Substitutions in a minibinder against an archaeal HTH arsR-type domain-containing protein

Target sequence: MVQSIDELVKIGEALGNPVRVKILKMLCEKEWYVYELAKELGISRQLLYLHLKKLEKAGLVESELRLEPGDPRAKKYYKAKKFKIVITNETLKNLKEV

Starting binder sequence: GDYDADSIDVASWSYEQRKEMAEYLRMDYALNGGRLDDQDRIIARALVKVARANGDEFADDVERLL

Modelled complex:
Amino acid sequence: MVQSIDELVKIGEALGNPVRVKILKMLCEKEWYVYELAKELGISRQLLYLHLKKLEKAGLVESELRLEPGDPRAKKYYKAKKFKIVITNETLKNLKEV
Amino acid sequence: GDYDADSIDVASWSYEQRKEMAEYLRMDYALNGGRLDDQDRIIARALVKVARANGDEFADDVERLL
Repeated sequence: MVQSIDELVKIGEALGNPVRVKILKMLCEKEWYVYELAKELGISRQLLYLHLKKLEKAGLVESELRLEPGDPRAKKYYKAKKFKIVITNETLKNLKEV
Repeated sequence: GDYDADSIDVASWSYEQRKEMAEYLRMDYALNGGRLDDQDRIIARALVKVARANGDEFADDVERLL
């Protein structure tokens, strides 16, 4: 539940870019190995990590490292967190300013 | 894999990666009411320094966002 003005602003900033909305949609559909996600989006890993960090700071996505059979290197996967964002007159009246 | 060092090290980026990031910063600045968040400002400062050292044409454009 969104509890503060600062938290709501971070969510708004994270969602205020169509590339980030597309990334979030893809992460809601399945978990992604970060290299494959960058390839699918047609952007560099560096730019993808910047987008993902903004989504992560807003509490919308999370990462984990995985070891796969036959590959000793850990792979970083991203997924959408379970969230429900509801904005109404009442939720706004209850937001904390600090 | 993902455990590789993929930290933000602008000096290691190719010209194409620096150009891509410059374009992102300009777009996000425009979308965000003429502002960069703290992390984007850190990247922009590093990018200006490296872009100037390499003679990249977009260096001034990035600096104007700061």

The target's site is mostly helical. It includes hydrophobic L47 and L50, polar N17, S44 and Q46, and positively charged R20, K53, K54 and K57. The binder meets it with two helices and nearby loops. All structures and outcomes here are computed predictions, not measurements. Each variant changes the binder, starting from the best design so far, and is compared with that design.

How would D28->Y/N32->Q change the interaction with the target? It is predicted to weaken it. In binder helix 1, D28 hydrogen-bonds to target N17 and forms a salt bridge with target R20, while N32 only grazes target E13. The variant cannot be placed reliably. A bulky ring may suit this polar spot poorly, though neither substitution is tested alone.

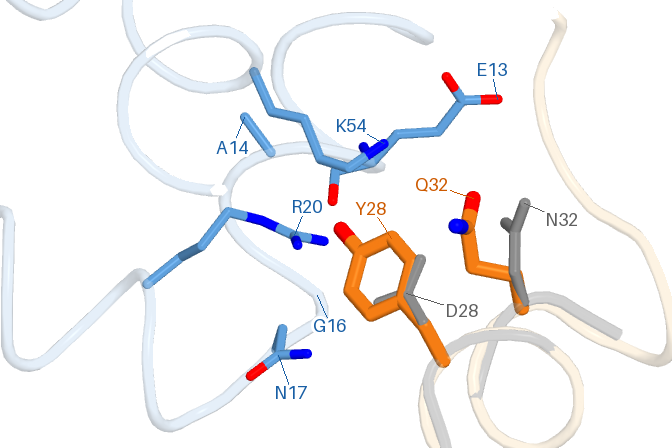
D28->Y/N32->Q overlaid on the earlier pose near target E13, N17 and R20, with old side chains gray, new ones orange and target residues blue. These views use one predicted model apiece and draw its polar contacts as dashes; the text counts only contacts that most of the models share.

Does Q17->T/Q39->H improve complementarity at the interface? No, predicted binding is about the same. The binder sits differently: position 17 trades a hydrogen bond to target Q46 for packing against target L50, and position 39 leaves target L50 and K53 to brush S44 and Q46. The starting design stays.

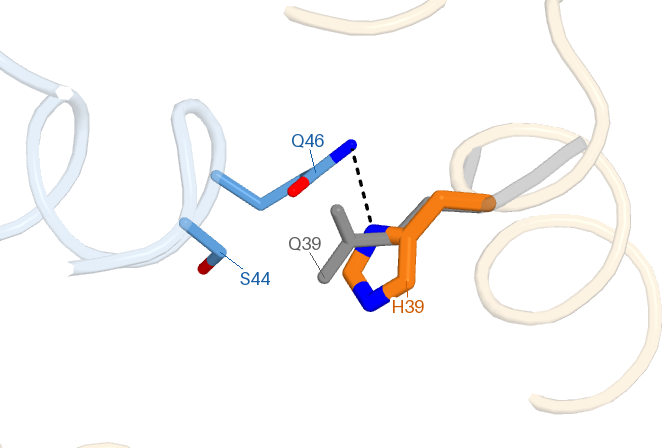
Q39->H near target S44 and Q46, with the old binder overlaid on the new pose.

Does D2->N make the binder stick better? No, predicted binding is worse. The binder's loop residue D2 rests against target Y33 and K76, and the variant has no dependable placement. Asparagine is similar in size but neutral, so lost attraction to the lysine may matter.

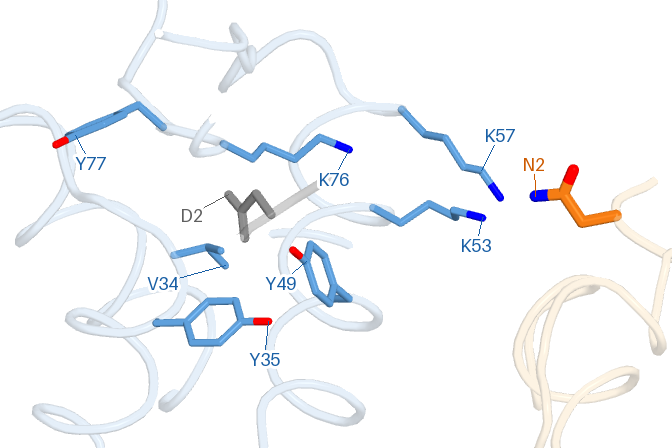
D2->N overlaid on the earlier pose near target Y49 and K76.

Is Q39->D/I43->V a gain or a loss for binding? It is a large predicted gain, and both substitutions are carried forward. In binder helix 2, Q39 lies against target L50 and K53; D39 keeps the K53 contact and forms salt bridges with target K53 and K57. The smaller V43 still touches target L50, and binder A5 now meets target Y49. Pairing an acid with two lysines is a plausible cause, but the credit cannot be divided.

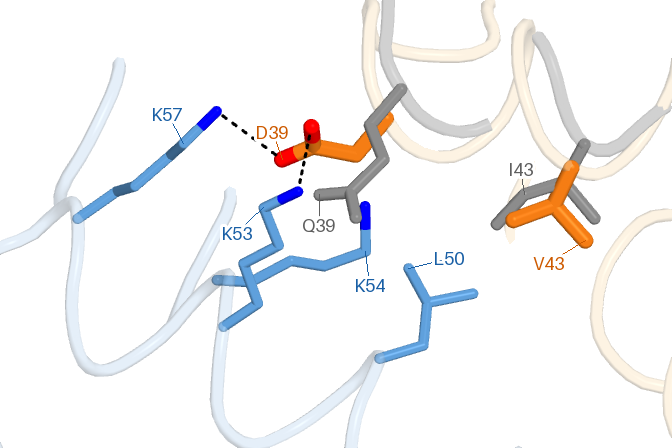
Q39->D/I43->V with target L50, K53 and K57.

Is D28->Q predicted to improve on the best design so far? Yes, greatly, and it too is kept. Binder Q28 gives up the salt bridge to target R20 but hydrogen-bonds to R20, N17 and the backbone of G16. Glutamine is longer than aspartate and can donate hydrogen bonds as well as accept them, which probably suits this cluster better.

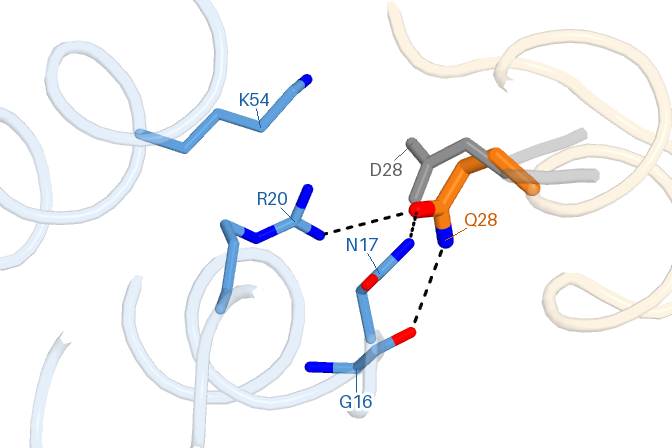
D28->Q with target G16, N17 and R20.

Does M27->Q/L31->I weaken or strengthen binding? Neither; predicted binding is steady, and the pair is not kept. In helix 1, position 27 loses its contact with target P18, and position 31 goes from resting on target N17 to skimming G16, N17 and P18. Binder V43 also leaves target L50, so these contacts seem to allow some loosening.

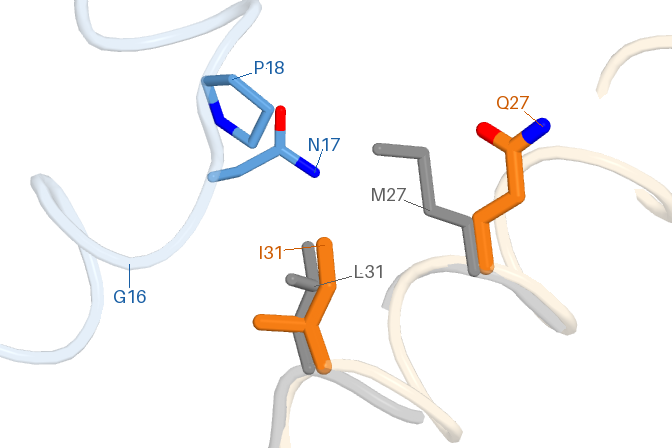
M27->Q/L31->I with target G16, N17 and P18.

How would Y3->Q/E20->R change the interaction? It is predicted to weaken it greatly. Binder Y3 lies against target K53, while E20, in helix 1, hydrogen-bonds to the side chain and backbone of target S44 and touches target L47. No reliable arrangement emerges for the variant. Arginine cannot accept hydrogen bonds as glutamate does, though losing the tyrosine ring may also contribute.

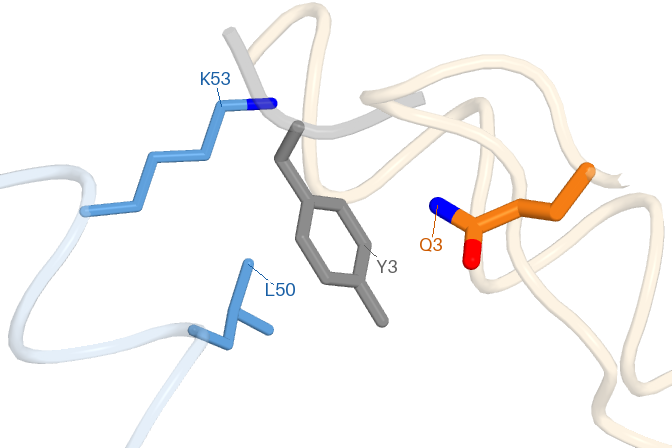
Y3->Q overlaid on the earlier pose near target L50 and K53.

Does Q28->M improve complementarity? No, modelled binding worsens sharply. Methionine touches target N17 but makes none of glutamine's hydrogen bonds. Binder L31 also loses target N17, and binder D39 loses its packing and salt bridge with target K53. Similar length is apparently not enough without the polar tip.

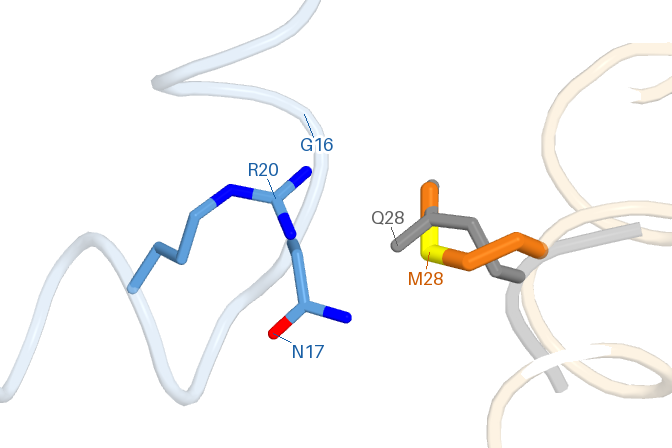
Q28->M with target G16, N17 and R20.

Does Y24->F/Q28->E make the binder stick better? No, predicted binding is much worse. In helix 1, F24 keeps the ring's contacts with target L47, L50 and H51 but loses tyrosine's hydrogen bond to target R20. Binder E28 bonds to target N17, forms a salt bridge with R20 and touches K54, yet loses the G16 backbone bond. Either missing hydrogen bond could matter, and the new charge pair seems not to compensate.

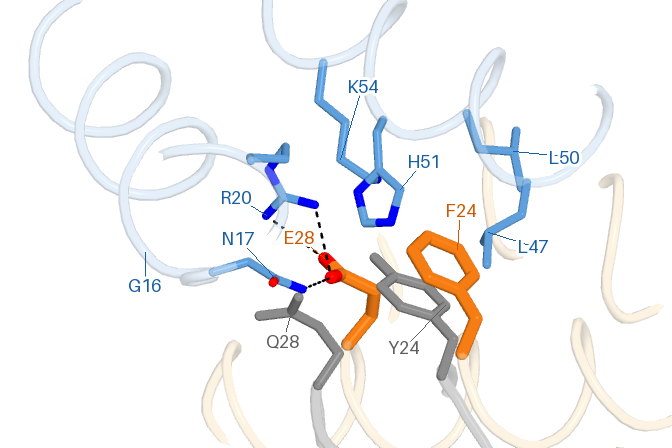
Y24->F/Q28->E with target G16, N17, R20, L47, L50 and H51.

Is M21->E a gain or a loss? It is a large predicted loss. Binder M21, in helix 1, nestles against target L47 and L50, and the variant's placement is uncertain. The likely problem is the cost of burying a charge against two leucines.

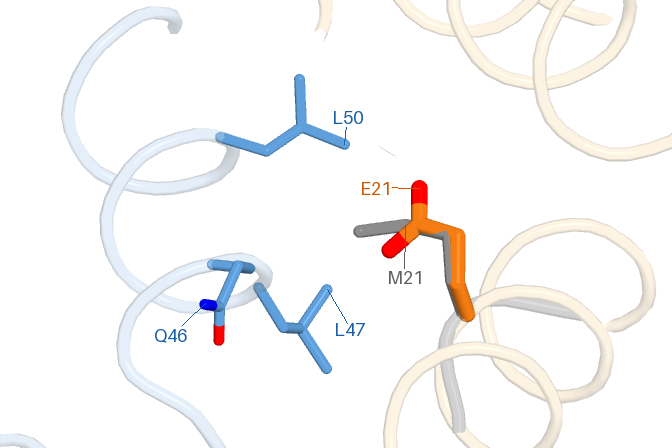
M21->E overlaid on the earlier pose near target Q46, L47 and L50.

Is Y3->D/D40->F predicted to improve on the best design so far? No, it is a long step backward. It removes both the binder ring that meets target K53 and the helix 2 acid that pairs with target K54. With no trustworthy model of the new complex, either removal could be responsible.

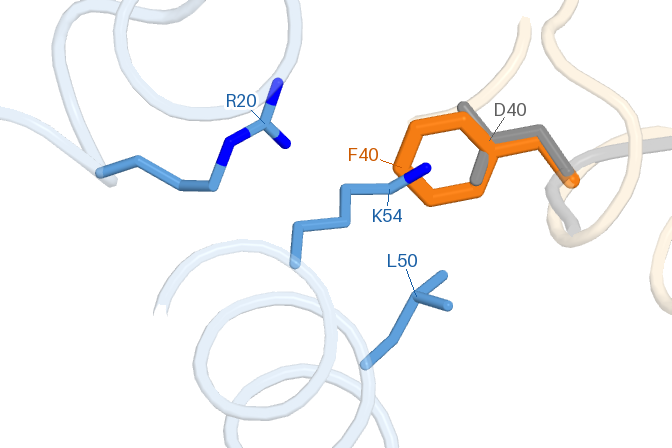
D40->F overlaid on the earlier pose near target R20, L50 and K54.

Does Y24->T/L31->H weaken or strengthen binding? It is predicted to weaken it severely, leaving no clear binding position. Threonine is probably too short to cover target L47, L50 and H51 or reach target R20 as binder Y24 does. Replacing binder L31, beside target N17, may add to the loss.

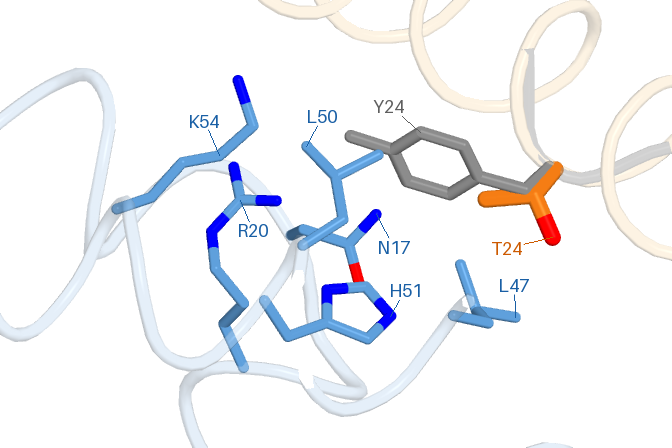
Y24->T overlaid on the earlier pose near target R20, L47, L50 and H51.

How would E20->Y/D40->N change the interaction? It is expected to weaken it greatly. The binder gives up the acid that hydrogen-bonds to target S44 and one that pairs with target K54. Tyrosine may be too bulky, and neutral asparagine cannot form a salt bridge, but the variant is too uncertainly placed to show new contacts.

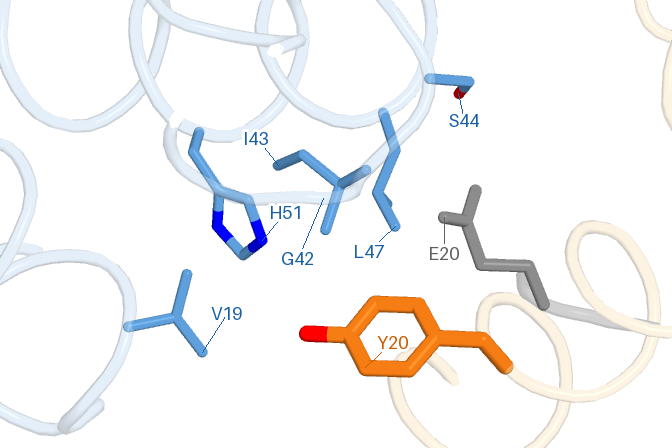
E20->Y with target I43, S44 and L47.

Does D2->M/L31->M improve complementarity? No, computed binding worsens. Binder D2 has no consistent target contact in the best design so far, whereas M2 reaches target Y49. Position 31 moves from target N17 to P18. These contacts do not explain the decline.

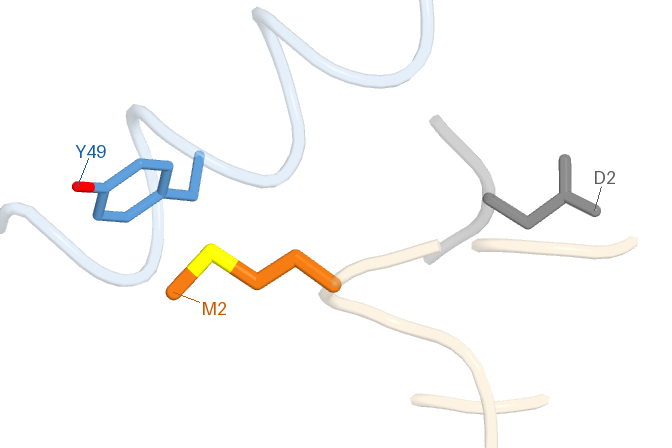
D2->M near target Y49, with the old binder overlaid on the new pose.

Does W13->S make the binder stick better? No, predicted binding is far worse. The binder's loop residue W13 leans on target Q46, which serine hardly reaches. The binder shifts: its M21 leaves target L47 and L50, and its Y24 loses the bond to target R20. Binder D6 gains a salt bridge with target K76 and binder I8 meets target L50, apparently too little in return. The large ring may help hold helix 1 in place.

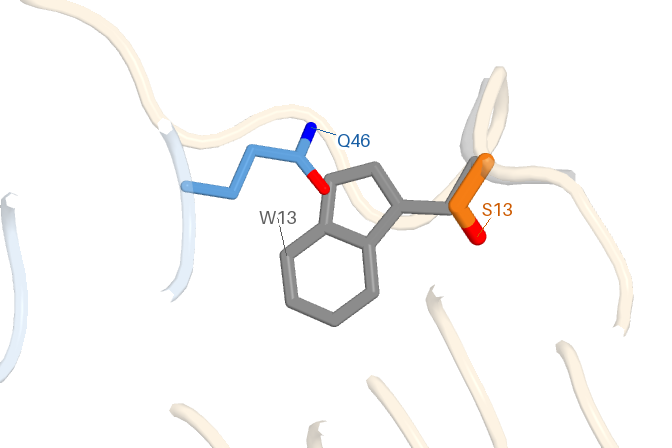
W13->S with target Q46.

Is D2->N/E20->D a gain or a loss? It is a large predicted loss, with no reliable placement. Binder D2 has no steady partner to lose, while the shorter acid at position 20 may fail to reach target S44. That remains an inference, especially as D2->N alone is unfavorable in the starting design.

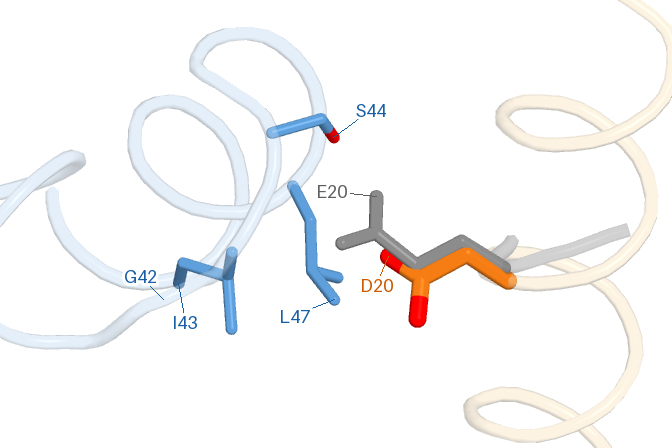
E20->D with target I43, S44 and L47.

The best design overall carries D28->Q/Q39->D/I43->V. It is predicted to bind far better than the start, with a confidently modelled interface.

Its sequence: GDYDADSIDVASWSYEQRKEMAEYLRMQYALNGGRLDDDDRIVARALVKVARANGDEFADDVERLL

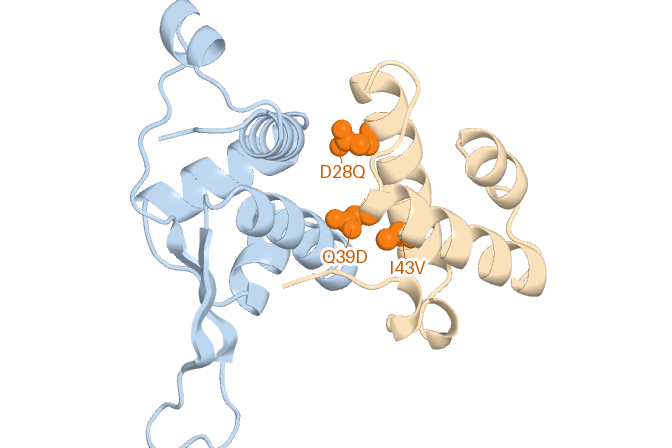
The whole final complex, with the target pale blue, the binder pale orange and the side chains of D28->Q/Q39->D/I43->V as orange spheres.

The predictions favor a hydrophobic center with closely matched polar groups around it. Binder M21 and Y24 cover target L47 and L50, with binder V43 alongside and W13 against target Q46. Along helix 1, they favor glutamate at 20 for target S44, tyrosine at 24 for target R20, and glutamine at 28 for target G16, N17 and R20. Binder acids at 37, 39 and 40 meet target K53, K54 and K57.

The clearest things to avoid are an acid at binder position 21, a small side chain at 13, and methionine or aspartate in place of glutamine at 28. Paired substitutions also argue, less directly, against replacing binder Y3, E20, Y24 or D40.